An exposed β-strand poses two chemical problems for a binder: its backbone offers hydrogen bonds that demand precise alignment, and the nonpolar side chains around it need a complementary surface to shield them from water. The site considered here, on protein unc-119 from Caenorhabditis elegans, combines such a strand with a neighbouring loop. All structures and changes in binding described below come from computational prediction, not from experiment.

The target sequence is: MKAEQQQQSIAPGSATFPSQMPRPPPVTEQAITTEAELLAKNQITPNDVLALPGITQGFLCSPSANVYNIEFTKFQIRDLDTEHVLFEIAKPENETEENLQAQAESARYVRYRFAPNFLKLKTVGATVEFKVGDVPITHFRMIERHFFKDRLLKCFDFEFGFCMPNSRNNCEHIYEFPQLSQQLMDDMINNPNETRSDSFYFVENKLVMHNKADYSYDA

The starting design, an 81-residue minibinder, is: MEIHRKEYYYEKDGNFLFIRVEYYTLGEKTYFFYEVEVLFDGLYVKQESEVPVKNSEAEKMVKLFDRNTKEEIERFLKALQ

Predicted complex (target, then binder):
Amino acid sequence: MKAEQQQQSIAPGSATFPSQMPRPPPVTEQAITTEAELLAKNQITPNDVLALPGITQGFLCSPSANVYNIEFTKFQIRDLDTEHVLFEIAKPENETEENLQAQAESARYVRYRFAPNFLKLKTVGATVEFKVGDVPITHFRMIERHFFKDRLLKCFDFEFGFCMPNSRNNCEHIYEFPQLSQQLMDDMINNPNETRSDSFYFVENKLVMHNKADYSYDA
Amino acid sequence: MEIHRKEYYYEKDGNFLFIRVEYYTLGEKTYFFYEVEVLFDGLYVKQESEVPVKNSEAEKMVKLFDRNTKEEIERFLKALQ
Repeated sequence: MKAEQQQQSIAPGSATFPSQMPRPPPVTEQAITTEAELLAKNQITPNDVLALPGITQGFLCSPSANVYNIEFTKFQIRDLDTEHVLFEIAKPENETEENLQAQAESARYVRYRFAPNFLKLKTVGATVEFKVGDVPITHFRMIERHFFKDRLLKCFDFEFGFCMPNSRNNCEHIYEFPQLSQQLMDDMINNPNETRSDSFYFVENKLVMHNKADYSYDA
Repeated sequence: MEIHRKEYYYEKDGNFLFIRVEYYTLGEKTYFFYEVEVLFDGLYVKQESEVPVKNSEAEKMVKLFDRNTKEEIERFLKALQ
């Protein structure tokens, strides 16, 4: 199996963290929210992105919204059944200030290219290492939505406690990969880059980071 | 070296929450280690954190860990209802 990353940057948008706690079902009869409506708001909440009908066209926040200076330093995916590392990216130690800025801007979008047999994975282990700046993080929440074209494949809604200021964190998740029908797998293989994800990160229910990815399975 | 440790464990219906906070002082710094393991509805997550602080900040950090640990436990117990 082969994975290829277009920009060679750390891309937490493909990280999948399960919800630590169940989420109550939404109790609403409100209309579906549009991207334009969200961009007009001062603050975007978890319920706002859950009401979106699909993948966004652009980013819902700028890189400057990351006022907590969250810095992802390593991301790894492994096949838990074979223990093989399928994908790994880590931040280089010798970064100039110019390279760090360019890398930060490009890190919000990743294009993955996998072999078709990636879609047959059973159990996946995902590990993320990250640092936190001088401000403590409470009620850190990640919502990651995966679509094939307009079809929702999976929504991860992960809520965890806190990250202390100046902390180094290692977070590991083990989950079962979705078991896809052969027809859906064939459609995804034959339609490269039409499988897409949005990853939204919230602190105190305010959007602070937005990462995007698309995927092909024709490598 | 004296190691301070607090551990919490809750289990019901095949779900569990485990939290450990450890810290010790070495030289001019106090090192905090924080571990959370959750199994809920068949999903397993583990978080480990390391936080070195100046000794003068250690008491504030202990209070912050105590508060956030209580909130995490309350959230877990509420989800089991």

The binder's fourth strand pairs with target Arg168, Asn170, Glu172 and Ile174, while its first helix covers target Phe162 and Met164. Each variant is made from, and compared with, the reference, meaning the best design so far. All edits are in the binder, and all residues numbered above 81 belong to the target.

## Variant 1: V51K

With V51K, on the fourth strand, computed binding goes down. Val51 rests against target Met164 and Ser167, whereas the lysine variant cannot be placed reliably. A long, charged side chain probably suits this partly nonpolar spot poorly.

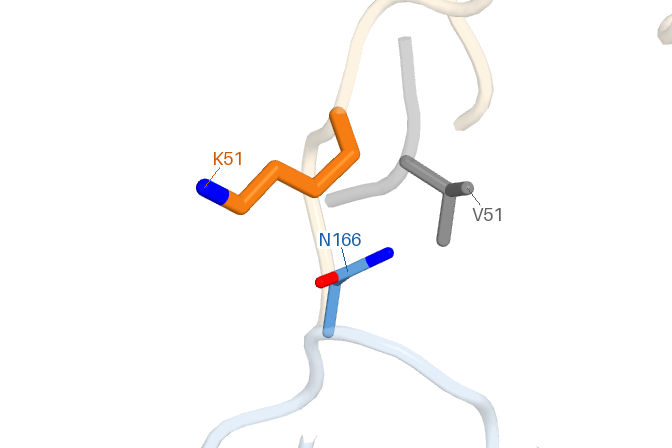
V51K beside target Asn166, with the old binder overlaid on the new pose (old side chain gray, new orange, target blue). The close-ups each come from a single predicted structure, whose polar contacts are dashed; some don't hold up in repeat predictions, and the text doesn't count them.

## Variant 2: Y34T and Q47M

Together, Y34T and Q47M raise computed binding, and this variant becomes the reference. On the third strand, Thr34 gives up the tyrosine's contact with target Phe162. On the fourth, Met47 settles against target Phe130, Phe160, Asn169 and Cys171, in a region glutamine only grazed. The binder shifts, and either reduced bulk or added nonpolar packing could be responsible.

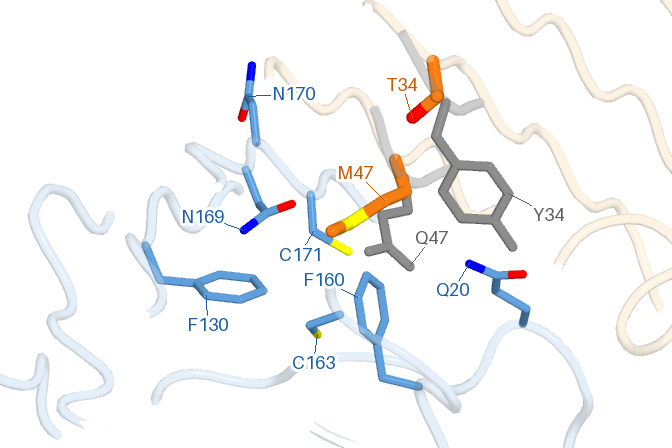
Q47M and Y34T, with target residues including Phe130, Phe160 and Cys171.

## Variant 3: M47Q

The reversal M47Q leaves computed binding about level. In a shifted pose, glutamine trades packing against target Phe130 and Phe160 for hydrogen bonds to target Asn169 and the backbone of target Gly13 and Ser14. Methionine thus seems dispensable here, suggesting that Y34T contributes to the preceding gain. The reference keeps Met47.

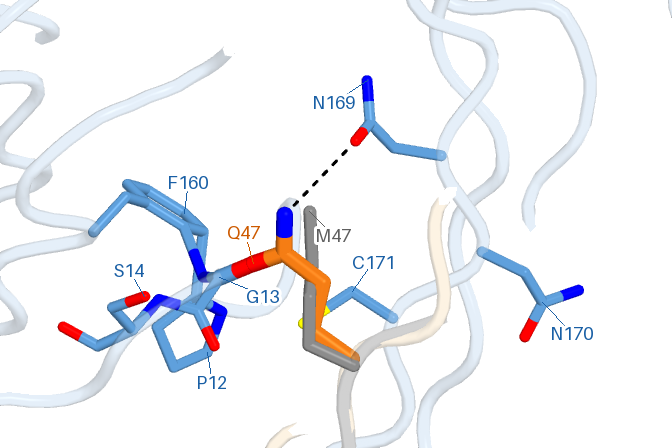
M47Q among target Gly13, Ser14, Phe160, Asn169 and Cys171.

## Variant 4: E50I

E50I makes little difference to computed binding. Although the pose moves, this fourth-strand position keeps its hydrogen bond to target Arg168, a link between backbones that isoleucine can also supply.

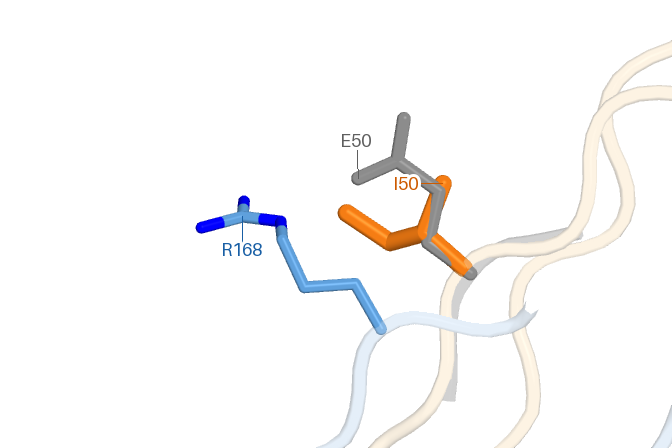
E50I beside target Arg168, with the old binder overlaid on the new pose.

## Variant 5: L43S

Computed binding holds steady with L43S. Leu43, on the fourth strand, contacts target Pro18 and Phe158, while serine merely brushes target residues 173 to 175. New contacts from binder Val38 and Phe40 to the target's N-terminal region may compensate.

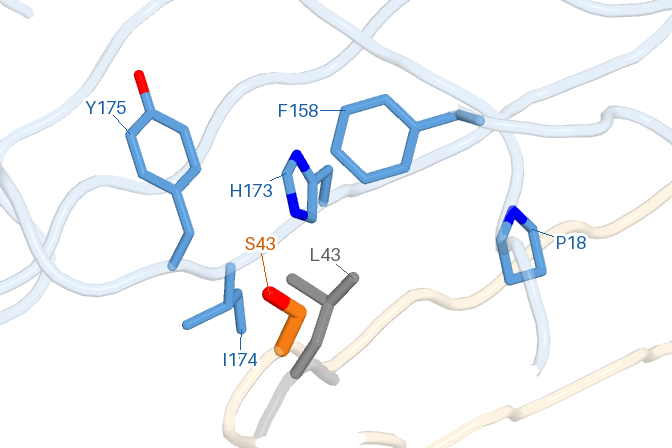
L43S with target Pro18, Phe158, His173, Ile174 and Tyr175.

## Variant 6: K46R

K46R lowers computed binding. Arginine preserves the fourth strand's backbone bond to target Glu172 and adds a salt bridge to it, but binder Val51 and Leu64 both lose target Met164. The ion pair may be worth less than the lost packing.

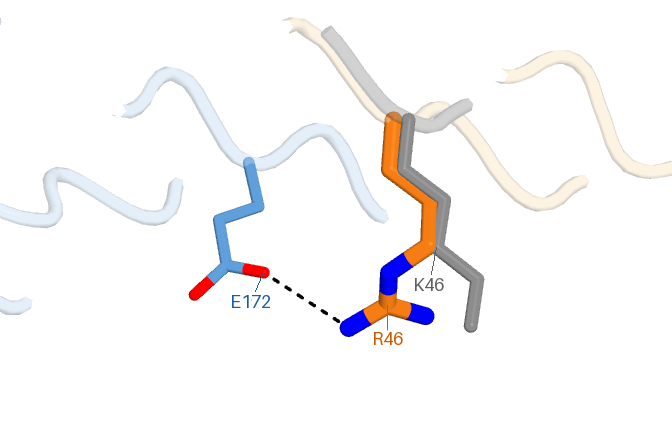
K46R beside target Glu172.

## Variant 7: V36L and V38L

The third-strand edits V36L and V38L leave computed binding essentially unchanged. The valines lie by target Gln20, whereas both leucines reach target Thr16, and Leu38 also meets target Phe17 and Pro18. This extra N-terminal contact brings no evident benefit.

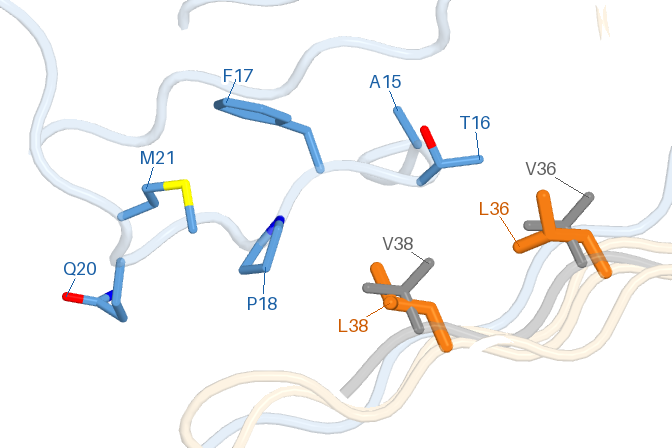
V38L and V36L with target Thr16, Phe17, Pro18 and Gln20.

## Variant 8: L64Y

Computed binding dips slightly with L64Y, in the first helix. Tyrosine touches target Met164 as leucine does, but the binder moves and its Phe65 loses that methionine. The larger ring may disturb how the helix sits on the loop.

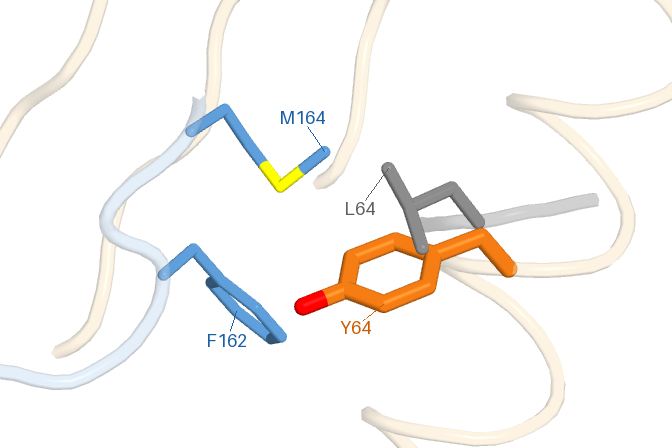
L64Y beside target Phe162 and Met164.

## Variant 9: E72N

E72N has no appreciable effect on computed binding. Glu72, in the first helix, only skims target Gln20 and Phe160, and asparagine finds no lasting partner, so there is apparently little to lose.

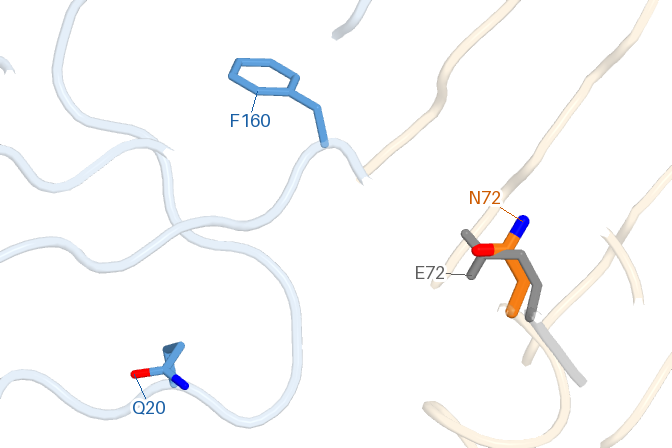
E72N with target Gln20 and Phe160.

## Variant 10: Y44L

After Y44L, computed binding stays about the same. Despite a change in pose, leucine retains both the backbone hydrogen bond and the packing with target Ile174. This fourth-strand position does not appear to need an aromatic ring.

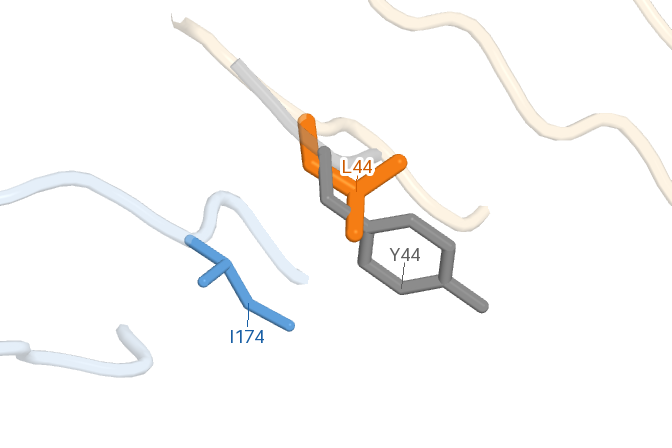
Y44L beside target Ile174.

## Variant 11: E50Q

E50Q sends computed binding down. The backbone bond to target Arg168 persists, and binder Leu43 gains contacts with target residues 20 to 22, so the contacts do not explain the decline. Nor does lost charge alone, since uncharged isoleucine is tolerated here.

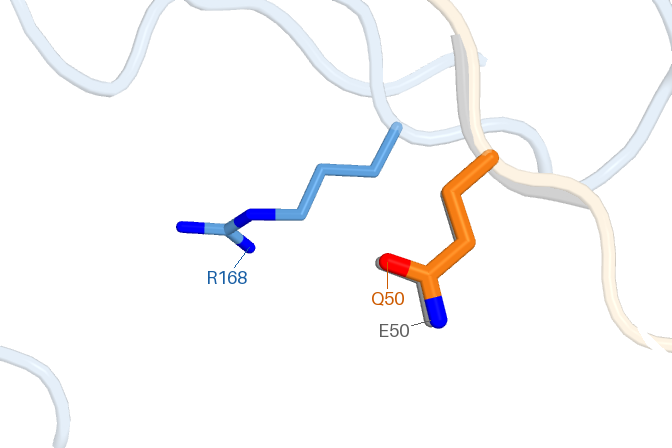
E50Q beside target Arg168.

## Variant 12: V38Q, F40L and M47Q

When V38Q, F40L and M47Q are combined, computed binding falls. Binder positions 38 and 40 release target Gln20 and Pro22, while Gln47 loses target Phe130 but bonds to the Phe160 backbone. In the shifted pose, binder Ser49 and Glu50 lose their hydrogen bonds to target Asn169 and Arg168. Frayed strand pairing is a plausible cause, although no single edit can be blamed.

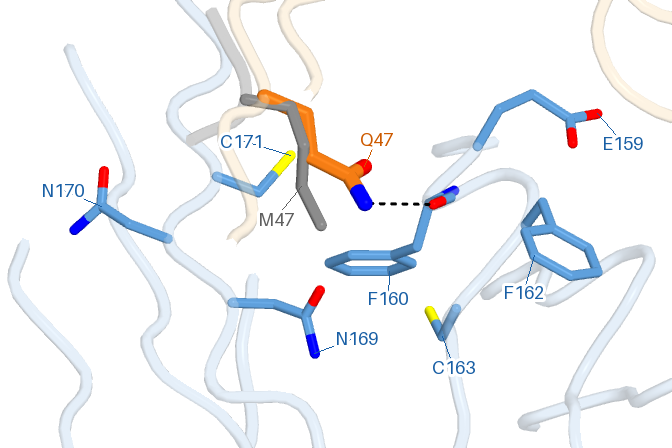
M47Q among target Phe160, Phe162, Asn169 and Cys171.

## Variant 13: F65L

Computed binding goes up sharply with F65L, which is carried into a new reference. In the outgoing reference, Phe65 contacts only target Met164, whereas leucine touches Phe162 as well. The binder resettles, bringing its Thr34, Val51 and Met61 onto target Met164, Asn166 and Pro165, respectively, although its Leu64 leaves Met164. A smaller, still nonpolar side chain probably lets the helix fit the loop more closely.

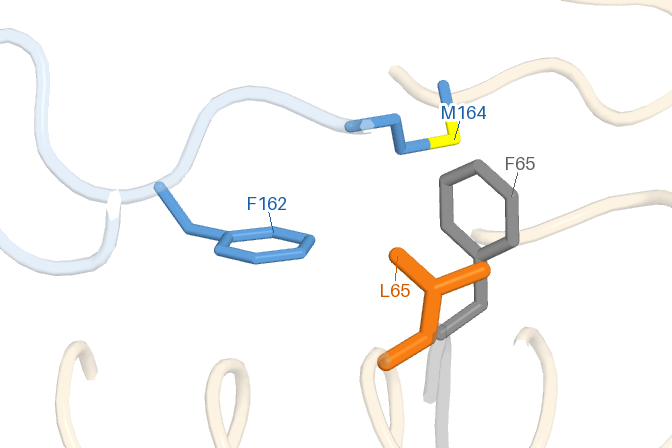
F65L beside target Phe162 and Met164.

## Variant 14: L43F

L43F barely moves computed binding. Leucine here contacts target Pro12, Ala15 and Tyr175; phenylalanine keeps the last and reaches target Gln20, Met21, Phe156 and His173. As with serine, changing this position's partners seems to matter little.

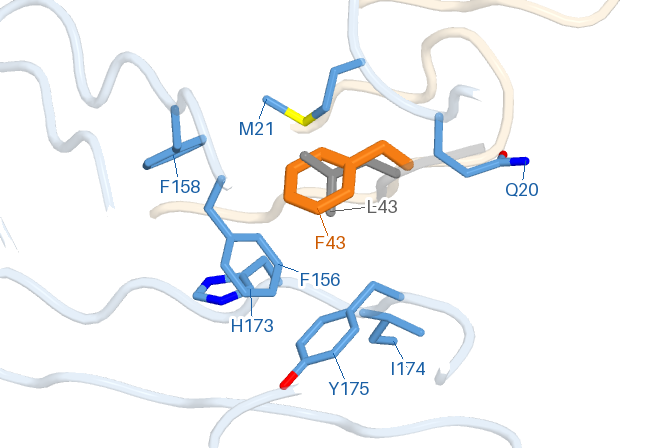
L43F with target Gln20, Met21, Phe156, His173 and Tyr175.

## Variant 15: N68L

A slight rise in computed binding follows N68L, and the reference adopts it. Both side chains lie against target Phe162 from the first helix, but leucine probably suits the ring better than a polar amide does. Binder Phe32 and Val36 also gain target Met164 and Phe162, respectively, while binder Leu65 loses Phe162.

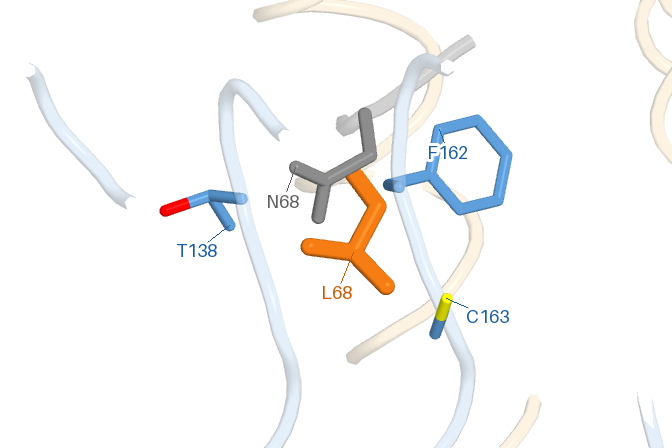
N68L with target Thr138, Phe162 and Cys163.

## Variant 16: L43R, K46R and T69V

L43R, K46R and T69V are jointly neutral for computed binding. Arg43 stays against target Phe158 and bonds to the Asp157 backbone, Arg46 maintains the pairing with target Glu172, and Val69 touches target Phe162 as threonine does. The earlier cost of K46R is either offset or absent in this setting.

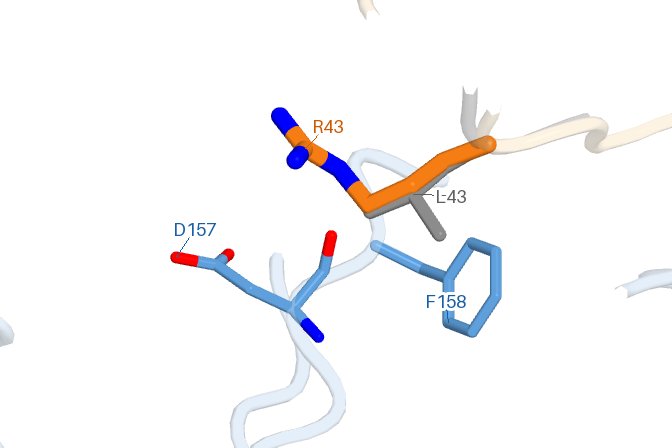
L43R beside target Asp157 and Phe158.

## Variant 17: V36I

With V36I, computed binding remains level. Either side chain reaches target Phe162 from the third strand. Binder Ile19 and Leu65 gain that ring while binder Thr69 loses it, suggesting that packing is merely redistributed.

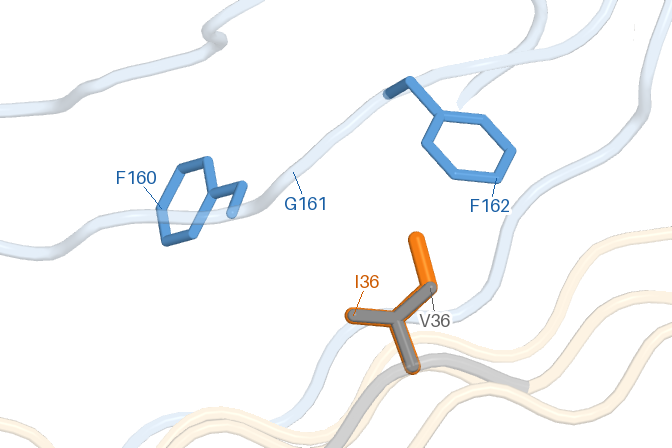
V36I with target Phe160, Gly161 and Phe162.

## Variant 18: E50S

E50S produces no clear change in computed binding. Serine keeps the backbone bond to target Arg168, as every replacement at this position does, leaving the decline with glutamine unexplained.

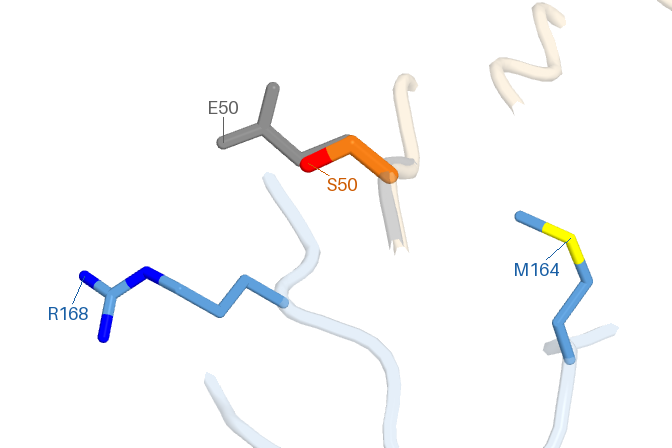
E50S with target Met164 and Arg168.

## Variant 19: V38S, L68M and E72N

V38S, L68M and E72N nudge computed binding up, and all three enter the reference. Met68 retains leucine's contact with target Phe162 and extends to Thr138 and Met164. Ser38 grazes target Glu159, where valine had no stable partner, and Asn72 keeps target Phe162 but loses Gly161. Binder Arg75 gains a hydrogen bond to the target Thr138 backbone. Methionine's flexible reach may help, but its contribution is not isolated.

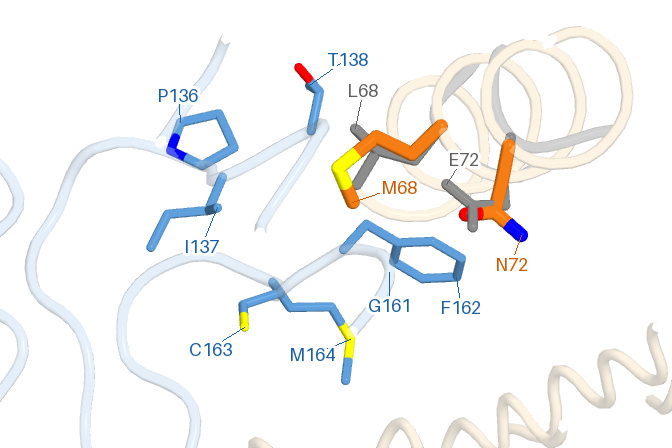
L68M and E72N with target Thr138, Gly161, Phe162 and Met164.

## What the target asks of a binder

Variant 19 is the best design overall, with computed binding far above that of the start. It differs from the start by Y34T, V38S, Q47M, F65L, N68M and E72N, and its interface is predicted with confidence.

Its sequence is: MEIHRKEYYYEKDGNFLFIRVEYYTLGEKTYFFTEVESLFDGLYVKMESEVPVKNSEAEKMVKLLDRMTKENIERFLKALQ

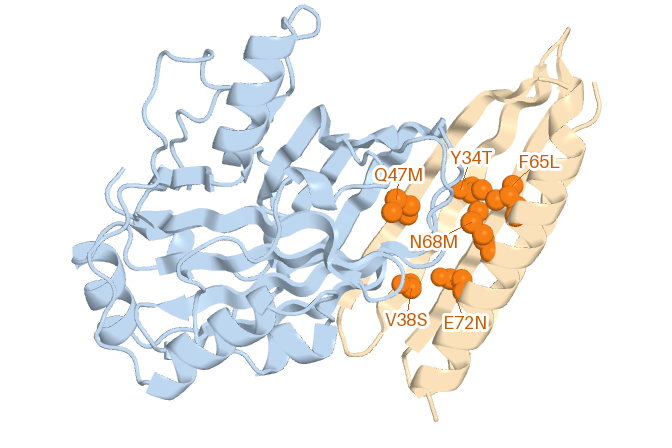
The final complex, with the target pale blue, the binder pale orange and side chains that differ from the start as orange spheres.

The predictions favor unbroken strand pairing, with binder positions 44, 46, 48 and 50 bonded to the backbone of target Ile174, Glu172, Asn170 and Arg168. Tyrosine or leucine serves at 44, lysine is the safer choice at 46, and glutamate, isoleucine or serine serves at 50. Between them, binder Val45 and Met47 cover a nonpolar patch that includes target Phe158, Phe160 and Phe130, although glutamine at 47 is tolerated as a lone edit.

They also favor a close, mostly aliphatic fit around target Phe162 and Met164. In the binder, this means valine at 51, methionine at 61, leucine at 64 and especially at 65, leucine or methionine at 68, and probably a small residue at 34. Lysine at 51, tyrosine at 64, phenylalanine at 65 and glutamine at 50 are best avoided. Changes at binder position 43 and added contacts with the target's N-terminal region bring little predicted return, so the paired strand and the fit to the loop take priority.